# Shaping a nanobody against a UPF0235 protein from Waddlia chondrophila

Our target was wcw_0540, a small UPF0235 protein from the bacterium Waddlia chondrophila. The site we followed lay across several beta strands and nearby loops.

Here is the target sequence: MWISTKEGVVLPVKLIPNAGKDEISGWENGILKVRITAVPEKGKANAHLIKFLASQLKVSKSDITLIKGEKNRHKTLLIKGDADVVGERLSIYT

And here is the starting nanobody: DVQLQESGGGLVQAGGSLRLSCAASGSIDGLLLIGWWRQAPGKEREFVARIVLGRIRELADSVKGRFTISIDSAENTLALQMNRLKPEDTAVYYCFALLYGGYWGQGTQVTVSS

This is the structural model for those sequences.
């Protein structure tokens, strides 16, 4: 589950690094599960997550800000933009 | 679990003011969202005001310019300052917090007489 705000979409994510491929695995308890191929080195996994999500949600990498969880697999992102458009794209993975 | 306790409701004449408080058992700083909803008799519960990520304040159009929402981190409380109250503001006001799941308070009655 994401939160639509006047600033964009607040997205809780559970990051699973060192996976076989990049993929959005779906929603679990309101949290978007995301698998990425990057190793669990800090910074590399976060940068890879942002690049992957930007591609999937058709937004710029600069529109995605890591709000919480820099060193934690449970992360909170802010995705700037039209919350209705971003939310519609997120609903595909339900 | 987050436990929520509202206070500050009561009877006030139109044009008056009230301040509602919501005490939380856990740190408000860790919540994704905390806010106020209200329910008038015979109507559905409706959004009043919320704070997302501790900084993004949003208010319903019907209360903009009259109501202010704030967090007191030291007291770990959410507040709703209600000014220029109208009879249409009469409702039970509920505090709501979102962490992993949603948690509601028991509500506090606000009655605005003409």

Every structure and every verdict on binding that follows came from computation, and none from experiment. Residues are numbered sequentially along each chain, not by an antibody scheme.

Each step made substitutions in the nanobody's binding loops, the CDRs, and was compared with the best design so far, which I'll call the reference. Only a design that ranked higher replaced it. Our first reference was the starting nanobody, which could not be placed on the target with any confidence.

## Leu31Asp

We began in CDR1 with Leu31Asp, and the predicted effect was negative. A hydrophobic side chain became a short, charged one, but neither design had a dependable pose, so I have no contacts to explain the result.

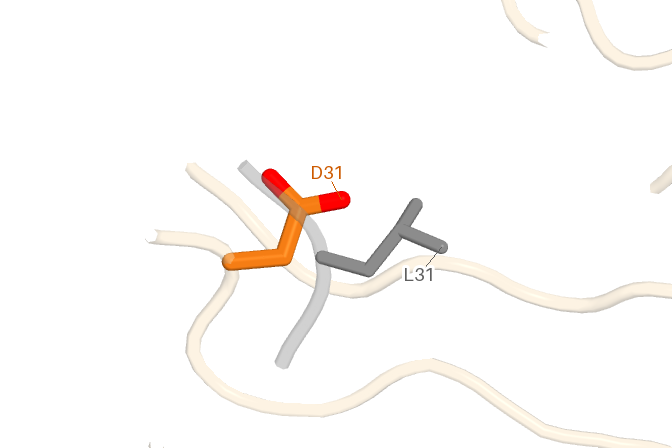
Leu31Asp, with the old side chain in gray and the new one in orange; target residues, blue in the close-ups, were too distant to be drawn here. Only one of the repeated predictions is pictured each time, with dashes for its possible hydrogen bonds; only those that persist from model to model count as bonds in the text.

## Leu53Asp

The same exchange in CDR2, Leu53Asp, also ranked lower than the start. Burying a carboxylate is costly, which might have mattered, but with the placement still uncertain that was only a guess.

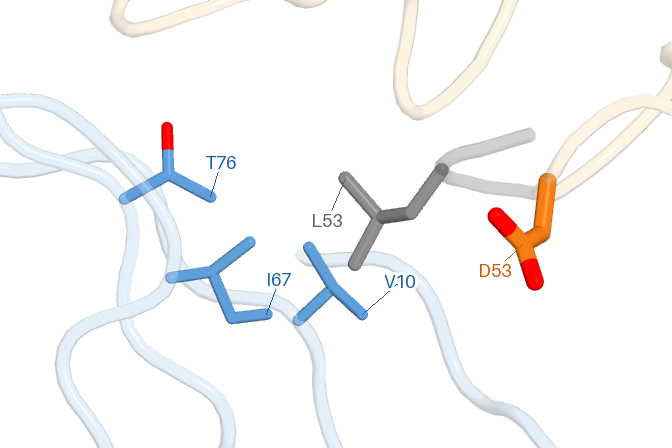
Leu53Asp, with target Val10, Ile67 and Thr76.

## Gly102Ile

With Gly102Ile, in CDR3, computed binding went up. Now we had a pose to look at. The backbone of the new isoleucine hydrogen-bonded to the backbone of target Asn29 and made a further hydrogen bond to that residue. Ile102 also nestled against Asn29 and Gly30 in the same target loop.

Why might a side chain help a backbone interaction? Glycine is very flexible, whereas isoleucine branches close to the main chain and favors an extended shape. It may have steadied CDR3 while adding surface for packing. Ile102 was carried forward in the new reference.

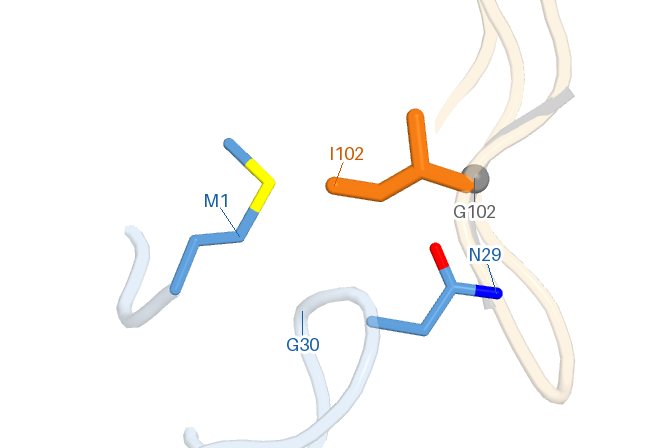
Gly102Ile, with the old binder laid onto the new pose beside target Met1, Asn29 and Gly30.

## Arg55Lys

Next came Arg55Lys in CDR2, and predicted affinity was lower. The arginine had formed a salt bridge with Glu7, in a target loop. Lysine found no lasting partner, and the neighboring binder residue Ile56 lost its own contact with Glu7.

Notice that the positive charge was still there. Arginine's longer reach and flat guanidinium group probably suited this carboxylate in a way that charge alone could not.

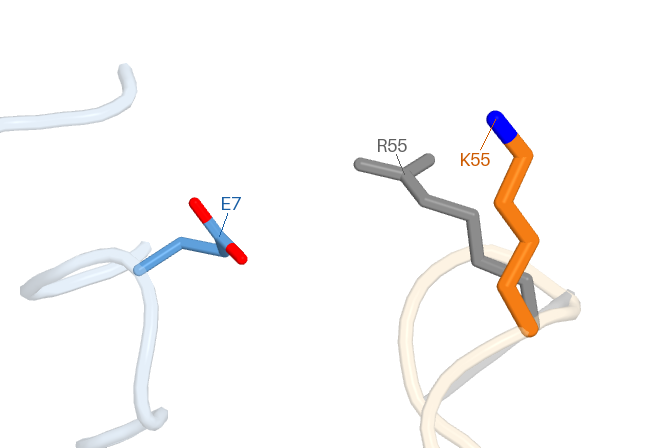
Arg55Lys, with target Glu7.

## Leu53Asn and Ile102Met

Combining Leu53Asn in CDR2 with Ile102Met in CDR3 had a strongly negative predicted effect. In the reference, Leu53 rested on target Ile67 while Ile102 held the target's Asn29 loop; the variant had no reliable placement.

A polar amide may have been a poor match for a hydrophobic strand residue, and flexible methionine may have braced CDR3 less well. Because they arrived together, we couldn't divide the blame.

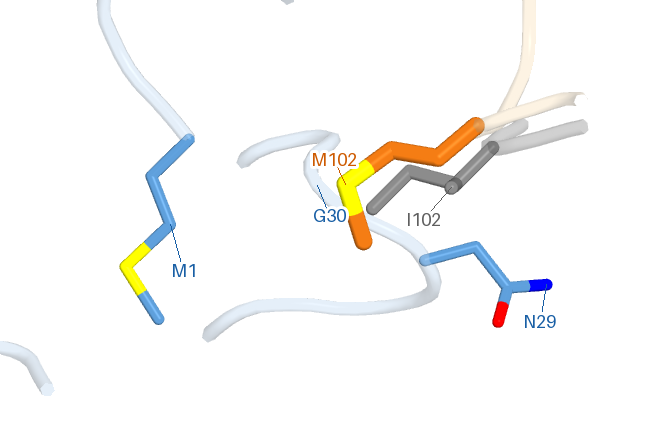
Ile102Met, with target Met1, Asn29 and Gly30.

## Tyr100Asp and Ile102Leu

The CDR3 pair Tyr100Asp and Ile102Leu ranked far lower than the reference. Tyr100 had leaned on target His74, and Ile102 on target Asn29 and Gly30. Afterward, the pose was too uncertain to read.

Aspartate put a charge at a packing position, and leucine moved the side-chain branch away from the backbone. Either could have been responsible, and neither was kept.

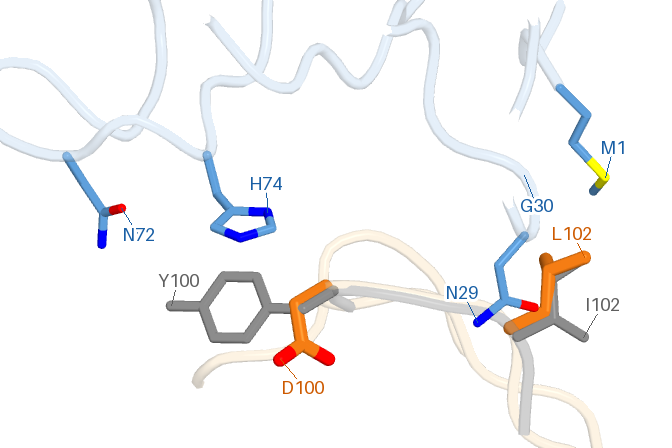
Tyr100Asp and Ile102Leu, with target Met1, Asn29, Gly30, Asn72 and His74.

## Arg55Met

Back in CDR2, Arg55Met made the modelled interaction much weaker. Methionine is long but neutral, so it could not replace the salt bridge to target Glu7, and the nanobody no longer settled into a clear position. Together with the lysine result, this suggested that both the charge and the shape of arginine mattered.

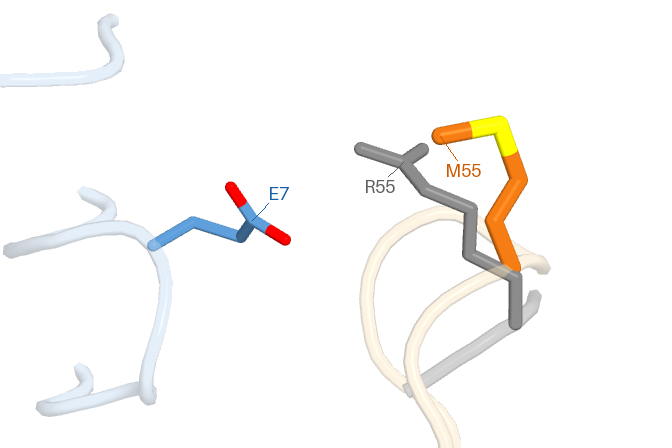
Arg55Met, with target Glu7.

## Phe96Tyr

After Phe96Tyr in CDR3, computed binding went down sharply. The phenylalanine ring had lain against target Met1, a familiar pairing of aromatic and sulfur-containing side chains. With tyrosine, no trustworthy pose emerged.

The whole difference was a hydroxyl group. Perhaps it lacked room or a hydrogen-bonding partner, though we had no new contacts to check that against.

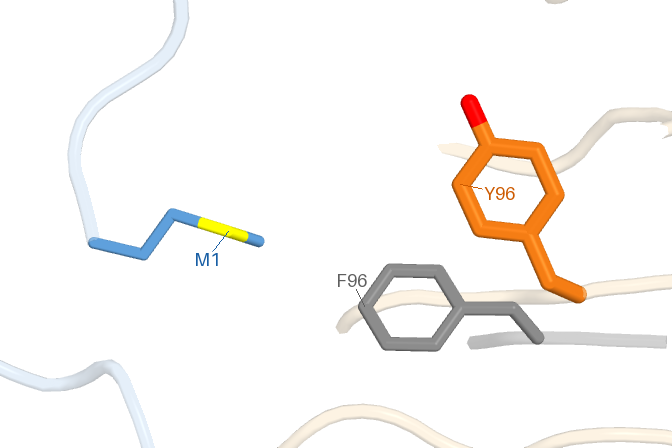
Phe96Tyr, with target Met1.

## Glu58Gln

Then came Glu58Gln in CDR2, and the modelled interaction got much stronger. Glutamate had only brushed target Ser4, Thr5 and Lys6. Glutamine made a hydrogen bond to the backbone of Ser4, on a target strand.

These side chains are nearly the same size, but the amide can donate a hydrogen bond and is easier to take out of water. That plausibly suited it to an exposed backbone. The gain came even though binder Leu32 lost contact with target Ile3 and binder Arg50 gave up its own hydrogen bond to the Ser4 backbone. Gln58 joined Ile102 in the reference.

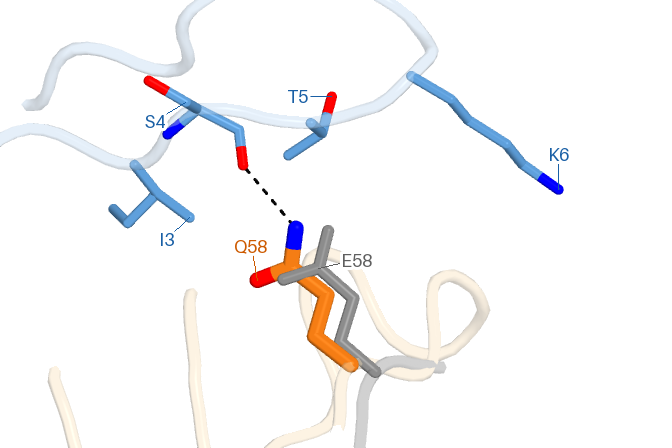
Glu58Gln, with target Ile3, Ser4, Thr5 and Lys6.

## Ile102Tyr

Ile102Tyr left predicted affinity far lower. Tyrosine still sat against target Asn29 and Gly30, but the backbone hydrogen bonds to Asn29 were gone. Binder Phe96 and Leu98 also came away from target Met1, although binder Leu32 regained target Ile3.

My reading is that the bulky ring displaced CDR3, so that it touched the target loop without lining up for hydrogen bonding.

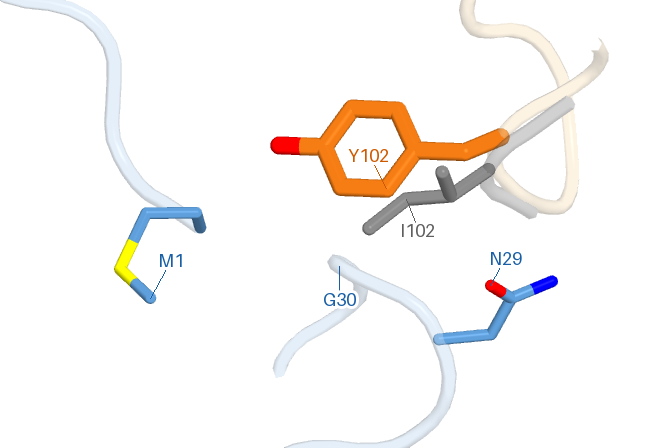
Ile102Tyr, with target Met1, Asn29 and Gly30.

## Leu53Ile

For Leu53Ile in CDR2, the predicted effect was large and negative. Leucine had contacted target Ile67, and isoleucine reached both Ile67 and Val10. Elsewhere, binder Leu32 picked up target Thr76, and binder Val52 picked up target Val10.

So the contacts did not explain this loss. Take it as a caution: touching more of the target did not guarantee a higher rank. Leu53 stayed.

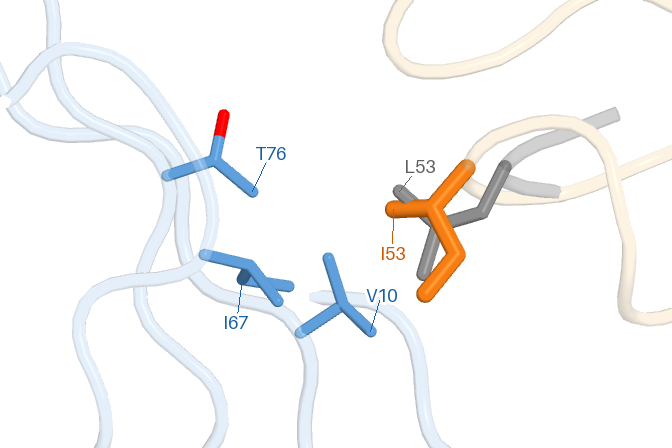
Leu53Ile, with target Val10, Ile67 and Thr76.

## Ile102Phe

With Ile102Phe, the design ranked lower. The ring lay against target Met1, Asn29 and Gly30, and the residue's backbone still hydrogen-bonded to Asn29, but isoleucine's backbone-to-backbone bond was missing. Binder Phe96 also lost Met1.

Phenylalanine preserved more of the hydrogen bonding than tyrosine had, and it cost less. That fitted the idea that backbone alignment mattered more here than side-chain area.

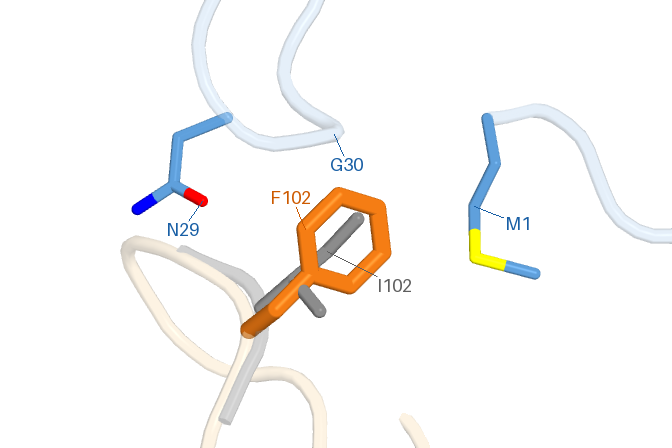
Ile102Phe, with target Met1, Asn29 and Gly30.

## Leu32Ile

In CDR1, Leu32Ile gave higher predicted affinity. Leucine had packed against target Val10 and Pro12, whereas isoleucine only grazed those residues, along with target Ile3 and Thr76. Meanwhile, binder Leu53 gained contact with Val10.

The lighter touch at position 32 hardly explained the gain by itself. Possibly the reshaped side chain let CDR2 settle onto this hydrophobic patch. Ile32 became part of the reference.

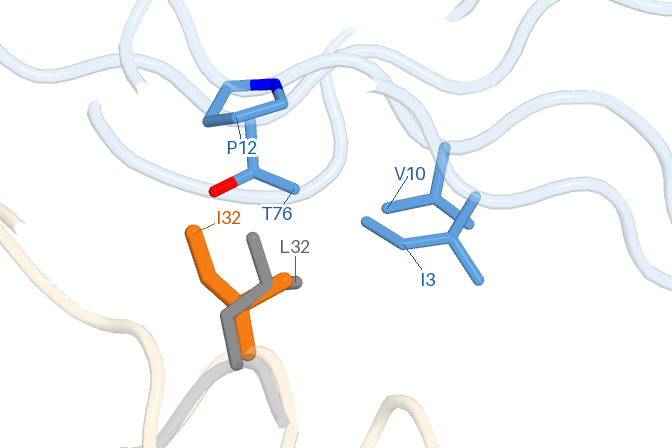
Leu32Ile, with target Ile3, Val10, Pro12 and Thr76.

## Gly101Tyr

Gly101Tyr, in CDR3, sent computed binding steeply down. Glycine had made only glancing contact with target Asn29 and Ile31. Tyrosine packed against Asn29, but look at what happened to its neighbors: binder Ile102 lost its backbone hydrogen bonds to Asn29, and binder Leu98 left target Met1.

Glycine's small size, or its freedom to bend, may have been what allowed those residues to reach their partners.

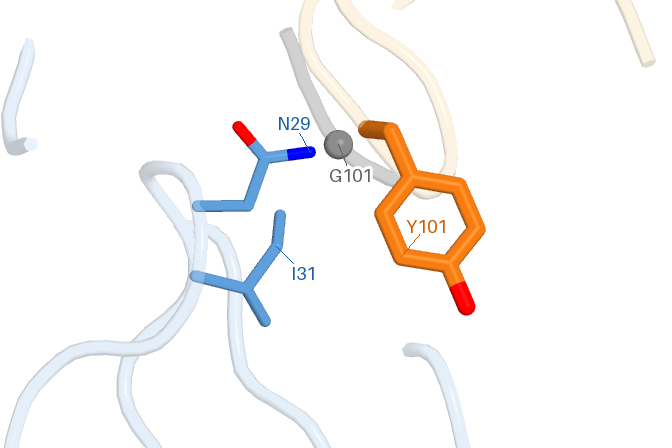
Gly101Tyr, with target Asn29 and Ile31.

## Gly30Asp and Leu33Val

Gly30Asp and Leu33Val came together in CDR1, and their predicted effect was positive. Before and after, the binder backbone at position 30 hydrogen-bonded to target Lys68, and binder residue 33 rested on target Ile3.

Those unchanged contacts offered no explanation. Aspartate might have added attraction to the lysine, or the smaller valine might have fitted more comfortably, but this step could not separate them. Both substitutions were carried forward.

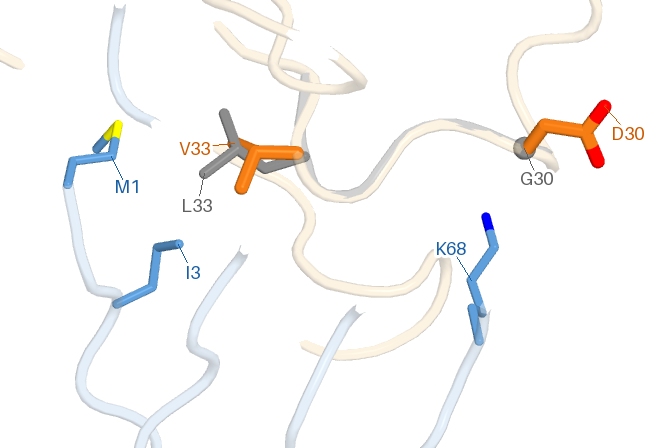
Gly30Asp and Leu33Val, with target Met1, Ile3 and Lys68.

## Val52Trp and Tyr100Ser

With Val52Trp in CDR2 and Tyr100Ser in CDR3, the modelled interaction became far weaker. Val52 had been tucked among target Ile3, Thr5 and Val10, and Tyr100 had met target His74. The variant could not be positioned reliably.

Tryptophan may have crowded the strand surface, or serine may have offered too little packing. Their effects were entangled, and the reference stayed as it was.

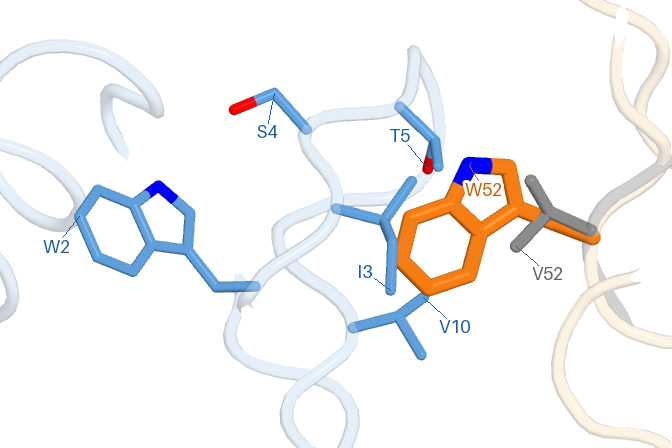
Val52Trp, with the variant laid onto the earlier design's pose beside target Trp2, Ile3, Ser4, Thr5 and Val10.

## Tyr100Thr

Tyr100Thr on its own left predicted affinity essentially unchanged. Threonine packed against target His74, as tyrosine had, so an aromatic ring was apparently dispensable.

That did not clear aspartate or serine at this position. Both lack threonine's methyl group, and each had been tried only alongside another substitution. With nothing gained, the reference kept Tyr100.

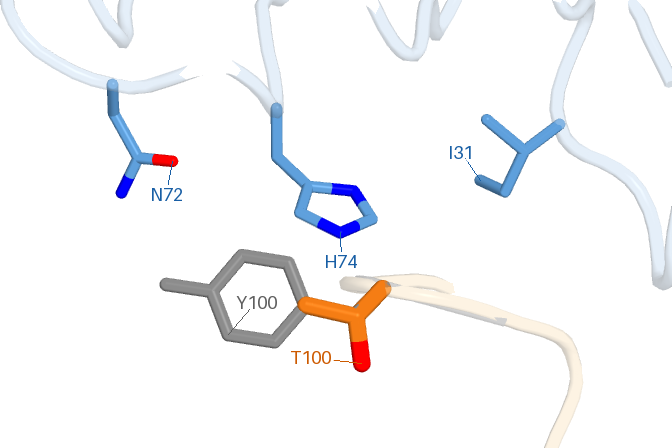
Tyr100Thr, with target Ile31, Asn72 and His74.

## Arg50Leu and Phe96Trp

The design carrying Arg50Leu in CDR2 and Phe96Trp in CDR3 ranked much lower. Arg50 had only skimmed target Met1 and Ile3, and leucine made no persistent contact. Tryptophan retained phenylalanine's packing against Met1.

Further along CDR2, however, Val52 lost target Ile3 and Leu53 lost target Val10. The larger ring may have shifted the nanobody, or the arginine may have been supporting CDR2; we couldn't tell which.

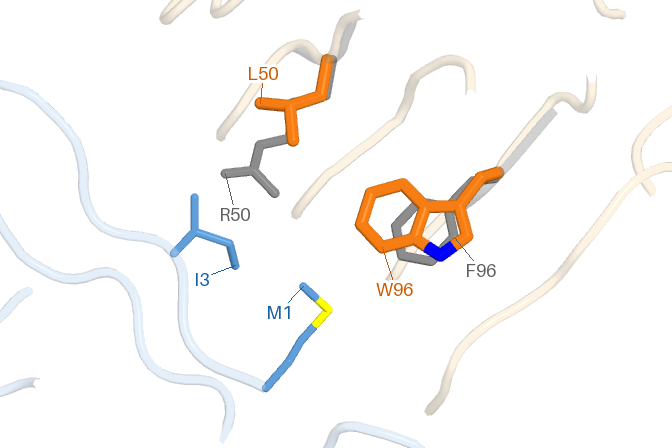
Arg50Leu and Phe96Trp, with target Met1 and Ile3.

## The resulting design and what the predictions favored

The best design overall carried Gly30Asp, Leu32Ile, Leu33Val, Glu58Gln and Gly102Ile. It ranked far higher than the start and had a confidently predicted interface.

Here is its sequence: DVQLQESGGGLVQAGGSLRLSCAASGSIDDLIVIGWWRQAPGKEREFVARIVLGRIRQLADSVKGRFTISIDSAENTLALQMNRLKPEDTAVYYCFALLYGIYWGQGTQVTVSS

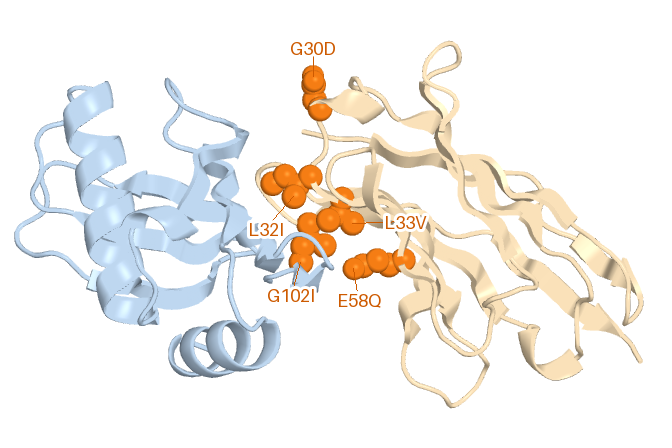
The whole final complex, with the target in pale blue, the binder in pale orange and the side chains that differ from the start as orange spheres.

So what did this target want from a binder? The predictions favored well-placed polar contacts: isoleucine at binder position 102 with its backbone bonded to target Asn29, a neutral amide at 58 for the backbone of target Ser4, and arginine at 55 for target Glu7. They also favored Asp30 and Val33 as a pair, facing target Lys68 and Ile3 respectively.

On the target's strands, the favored packing came from modest aliphatic side chains, with binder Ile32, Val52 and Leu53 covering target Ile3, Thr5, Val10 and Thr76. Binder Phe96 and Leu98 gave target Met1 hydrophobic partners, and either tyrosine or threonine at 100 served for target His74.

The predictions argued against aromatic rings at binder positions 101 and 102, lysine or methionine at 55, tyrosine at 96, aspartate at 31 or 53, and even isoleucine at 53. Above all, they favored keeping the hydrogen bonds to the target's backbone over adding bulk.